Researcher: An arginine on one helix of the target, a DUF721 domain-containing protein, meets both the opening loop and the first helix of an 86-residue minibinder.

The target sequence is: MKRIKDILNSVIEDIGIKKRVEVAEFVNFAQDFFFRNFGEEITHLFVKKKVLFVGVKSPALRTELQMKKLYLINKVNQEFGKEVIEDIRFIRGK

The starting binder is: SLPYNEDEVYGPGALGIIILEIVVHVVSKDPSVSKKDVAELESEMKKAKTYRERLNIVLKARKLPKSKKAIEAAEAAEEYFEKKVQ

The two are predicted to dock like this:
């Protein structure tokens, strides 16, 4: 991931897609982040309009994570190294 | 589409799709690459569903251009997709 971005950086800048690439990289990072911490409880995730949606199987865990939302937003952005998302919504799992 | 769209949904597969779009775009700008070859790449890209299919498109695209920029972009994408298909 770091290597691909570095190699393609001039093309990415030239055609003005840096934001698309950043969000796409963030989604892969966030998937790893939530899967490492909560495992199979995490069913799917995606970003739309600077909101990270995270599917969680257990209703009880979903409620717990919602209570920690501000901490999780800051933590995932900090570990990624850029402020990509402004909000997380924990939604029903598949 | 290449530009950022706030309504676009980004799942875990989005990066691979964007990388392939970048490669096809850069290759399409190389004057030595025929319009027929570009149309074929674009058609294949629209149909591709798996990392293997996208790797195959990149390998085909890599052979077409003469410019260093296009060749380097295709080579970087090849490395990306090779890791994904392992």

Modeller: That is target R20. All structures and binding changes here are a computational model's predictions, not observations.

Researcher: Binder P3, in the opening loop, only grazes target I17 and R20. What does P3A do?

Modeller: It is predicted to be helpful, so this variant becomes the parent, the design that later swaps build on. Alanine rests against target G16. Binder L2 and E6 gain packing with target I17 and K49, while binder Y10 and I22 lose it with target A24 and V11. Removing the rigid proline may let the loop settle better.

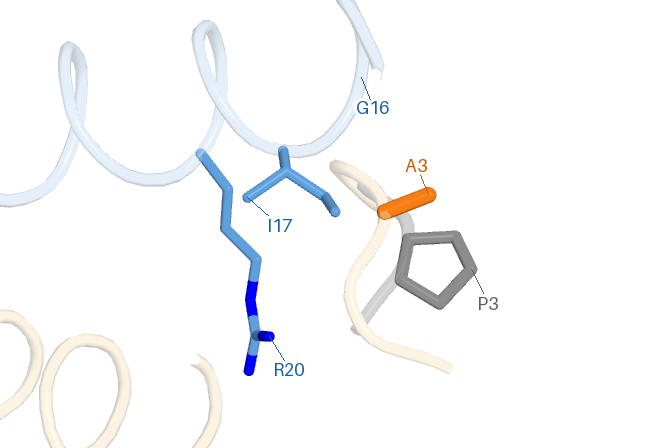
P3A near target G16, I17 and R20, with the old side chain gray, the new one orange and target residues blue. Throughout, dashed lines are the polar contacts of just the one model drawn; some don't hold up in repeat predictions, and the text doesn't count them.

Researcher: Binder E72, on helix 4, brushes target I7. How about reversing its charge with E72K?

Modeller: The swap is predicted to be harmless, and the parent stays. Lysine finds no lasting partner on the target, which may be why the charge matters little.

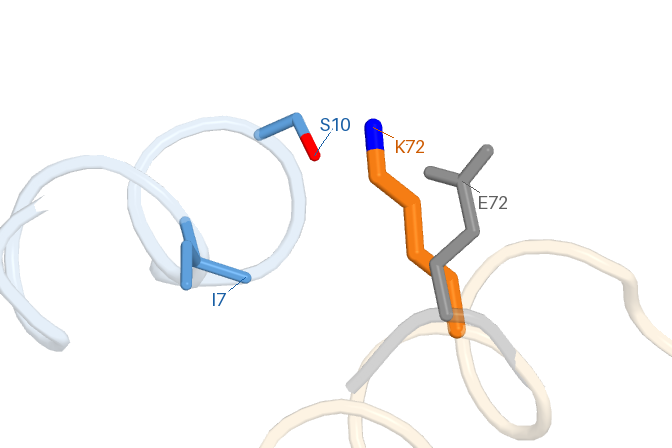
E72K beside target I7 and S10.

Researcher: Binder loop residue V9 lies against target strand residues F46 and K48. What happens with V9Y?

Modeller: Predicted binding is about the same, so valine remains. Tyrosine covers the same residues, and binder I22 picks up target L8. The ring apparently adds little.

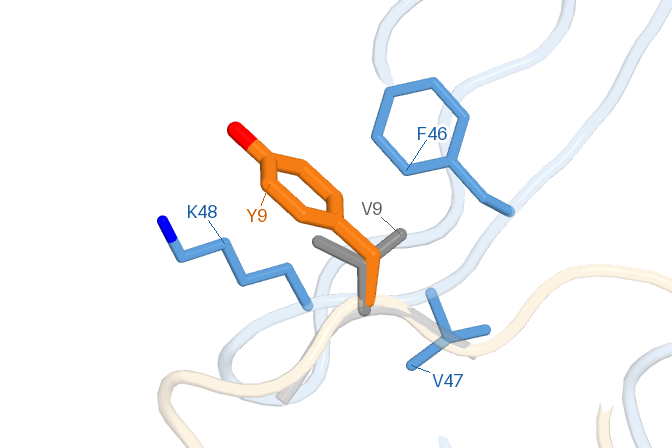
V9Y with target F46, V47 and K48.

Researcher: In that loop, D7 forms a salt bridge with target K49. And D7L?

Modeller: The calculation disfavors it, and it is dropped. Leucine makes no steady target contact. Binder E6 loses its backbone hydrogen bond and packing with K49, and binder Y4 leaves target K19. Despite added packing elsewhere, losing the charge pair probably loosens this stretch.

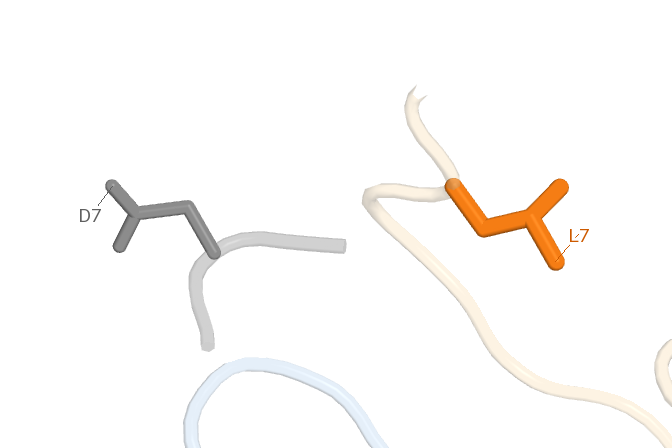
D7L, with the old binder overlaid on the new pose and no target residue near enough to draw.

Researcher: Binder L2, also in the loop, touches target I17 and hydrogen-bonds through its backbone to target R20. How does L2Y fare?

Modeller: It is neutral in the calculation and is not kept. The I17 contact goes, and other packing shifts, but the hydrogen bond survives, presumably because it needs no particular side chain.

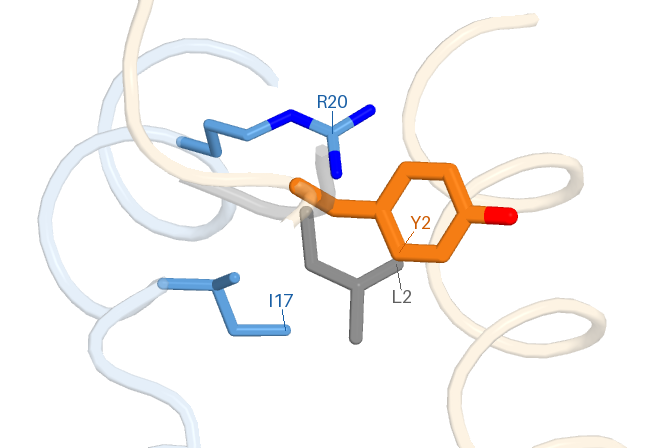
L2Y next to target I17 and R20.

Researcher: On binder helix 1, L15 sits against target A24 and E25. What about L15H?

Modeller: That is predicted to destabilize the complex, so leucine stays. Histidine keeps A24 but loses E25. A flat, polar ring may fit this helix surface less well than a branched hydrocarbon.

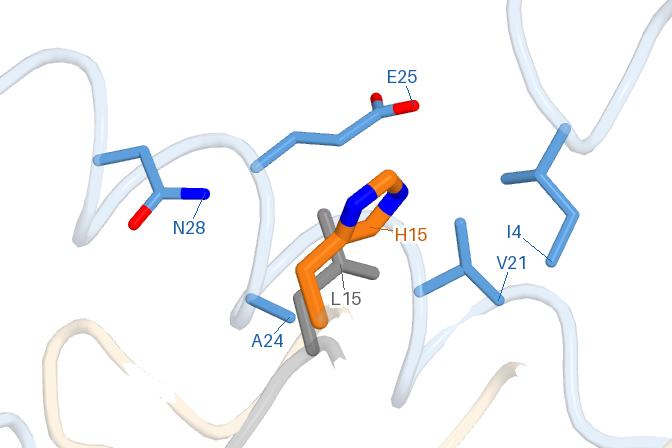
L15H among target I4, V21, A24, E25 and N28.

Researcher: Back at binder V9, over target F46 and K48, what does V9L give?

Modeller: It is predicted to be harmless, leaving the parent unchanged. Leucine retains only F46. Every side chain tried here reaches that ring, so packing against K48 seems dispensable.

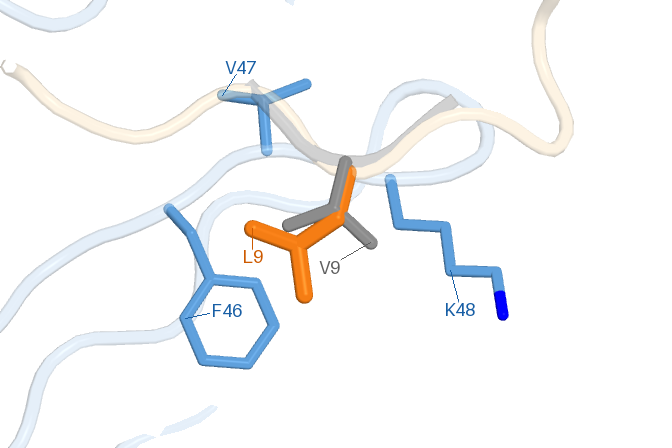
V9L alongside target F46, V47 and K48.

Researcher: Binder A76, on helix 4, contacts target I7. What follows from A76G?

Modeller: The calculation has no real preference, and alanine stays. Glycine only skims I7, while binder I22 regains target V11. The methyl group appears to contribute little.

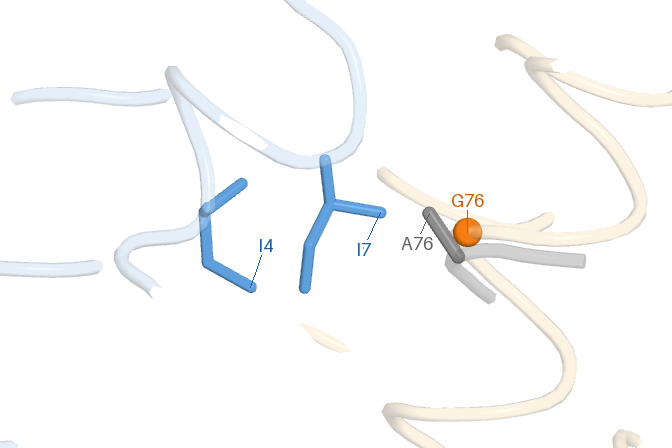
A76G facing target I4 and I7.

Researcher: Binder E21, on helix 1, makes a salt bridge to target R20. What of E21V?

Modeller: It is predicted to be harmful and is set aside. Valine has no lasting target contact. Binder Y10 gains a hydrogen bond to R20 and packing with target A24, and binder P12 hydrogen-bonds to target N28, but these seemingly cannot replace the charge pair.

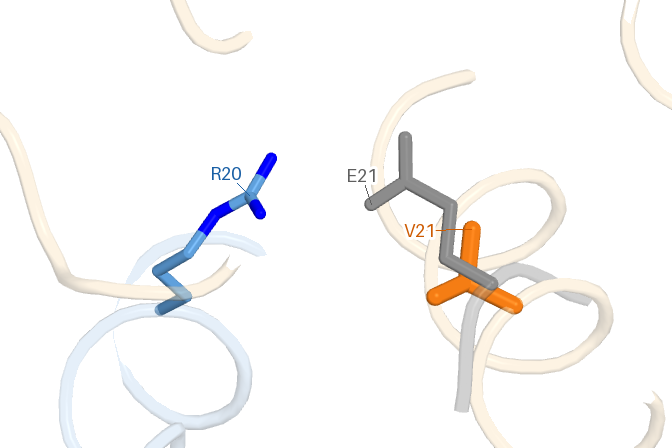
E21V opposite target R20.

Researcher: Further along helix 1, binder V26 just reaches target V11. How does V26I do?

Modeller: Predicted binding hardly moves, so the parent stands. Isoleucine does settle against V11, and binder Y10 regains target A24, which suggests that extra packing here is worth little.

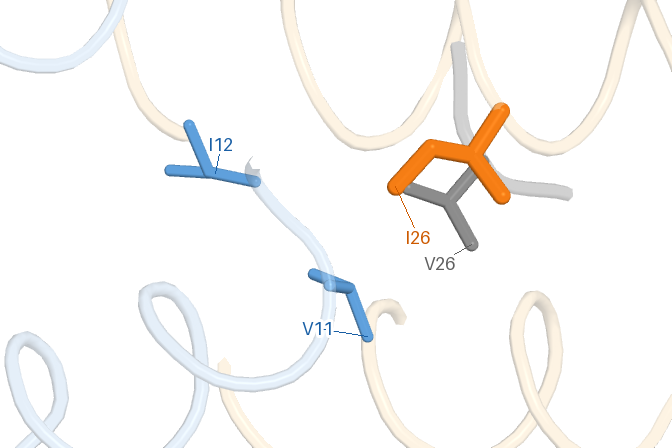
V26I near target V11 and I12.

Researcher: And V26L, at that same glancing contact with target V11?

Modeller: It too is predicted to be harmless and is not adopted. Leucine touches V11 as lightly as valine does. This position seems indifferent among these branched side chains.

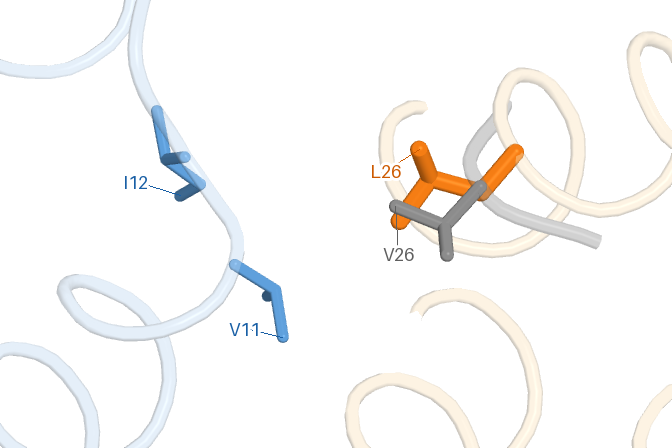
V26L near target V11 and I12.

Researcher: In the binder's loop, E8 has its own salt bridge to target R20. What does E8L do?

Modeller: This variant is disfavored by the calculation, so glutamate remains. Leucine merely brushes target V47 and K48. Binder L2 loses target I17, though binder I18 gains target V21. As with E21V, the likely cost is taking a negative partner from the arginine.

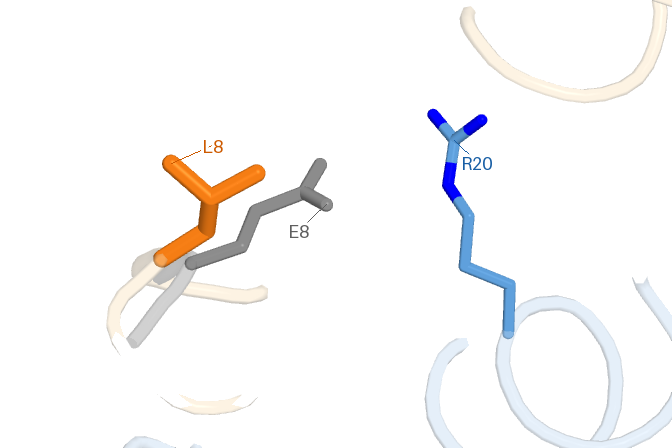
E8L with target R20.

Researcher: Binder A14, on helix 1, lightly touches target A24. What about A14S?

Modeller: It is predicted to stabilize the complex, and it joins P3A in the new parent. Serine still only grazes A24, but nearby binder P12 gains a backbone hydrogen bond to target N28. The hydroxyl may adjust the junction of loop and helix, although its own contacts do not explain the gain.

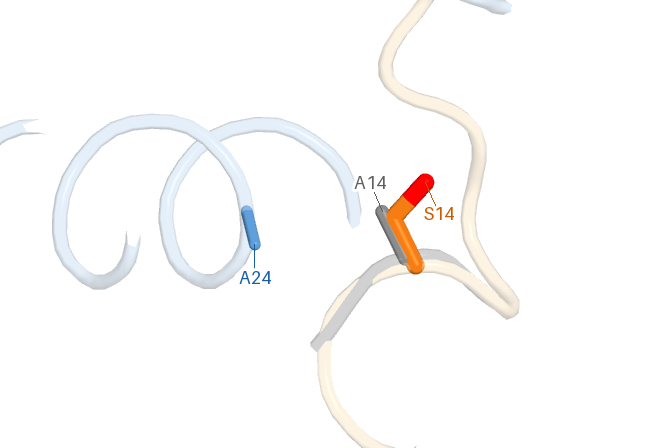
A14S beside target A24.

Researcher: Binder L15 still lies on target A24 and E25. How does L15K compare?

Modeller: It is predicted to be harmful and is discarded. Lysine forms a salt bridge with E25 but gives up A24. The binder's loop also loses contacts with target G16, V23 and N28. Taken with histidine, this suggests that leucine's nonpolar fit is worth more than a charge pair here.

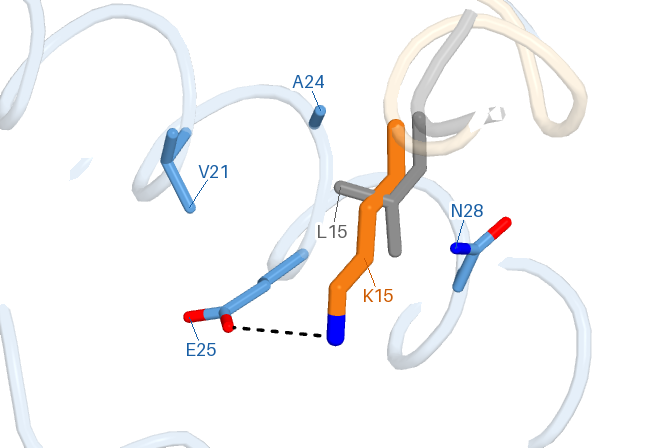
L15K among target V21, A24, E25 and N28.

Researcher: Returning to binder A76, against target I7, what comes of A76S?

Modeller: The calculation rates it level with the parent, which stays. Serine touches target I7 and L8, and binder Y80 reaches target I4. As with glycine, changed contacts along this helix seem to matter little.

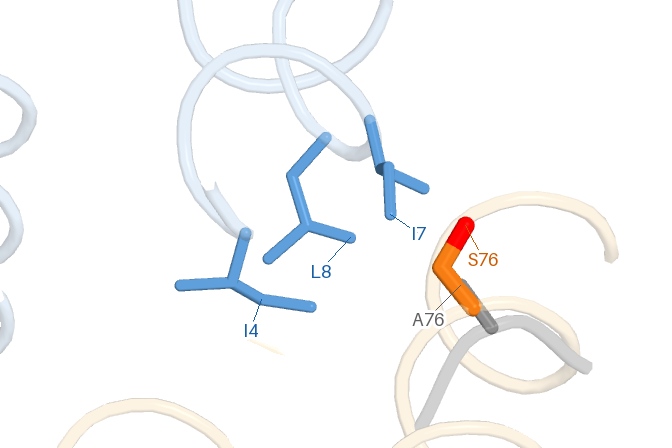
A76S facing target I4, I7 and L8.

Researcher: Binder I18, on helix 1, leans on target R20. What happens with I18M?

Modeller: It is predicted to destabilize the complex greatly, so isoleucine stays. Methionine spreads across target R20, V21 and A24, and binder H25 gains target I15. However, binder A3 loses its packing and Y4 its backbone hydrogen bond with target G16, and binder A73 leaves target V11. The longer side chain may shift the binder enough to lift its loop.

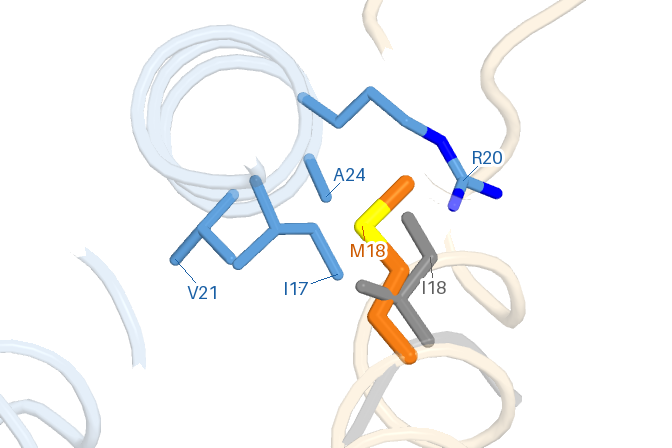
I18M with target I17, R20, V21 and A24.

Researcher: Which design comes out best overall?

Modeller: The one carrying P3A and A14S, which the calculation strongly favors over the start, with a confidently predicted interface.

Its sequence is: SLAYNEDEVYGPGSLGIIILEIVVHVVSKDPSVSKKDVAELESEMKKAKTYRERLNIVLKARKLPKSKKAIEAAEAAEEYFEKKVQ

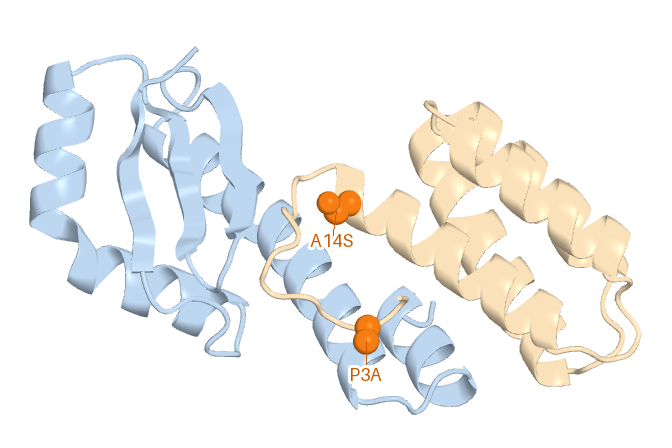
The final complex, with the target pale blue, the binder pale orange and the side chains from P3A and A14S as orange spheres.

Researcher: So what does this target want from a binder?

Modeller: The predictions favor acidic partners for its basic residues: binder E8 and E21 for target R20, and binder D7 for target K49. On binder helix 1, they favor branched nonpolar side chains, with L15 against target A24 and E25, and I18 against R20. They also prefer alanine to proline at binder position 3, and serine to alanine at 14. Both may help seat the loop, whose backbone forms modelled hydrogen bonds with target G16, R20, N28, V47 and K49.

Binder positions 2, 9, 26, 72 and 76 tolerate the swaps tried, without predicted gain. The predictions argue against replacing those acids with hydrophobic residues, putting histidine or lysine at 15 and, above all, putting methionine at 18, even though it touches more of the target.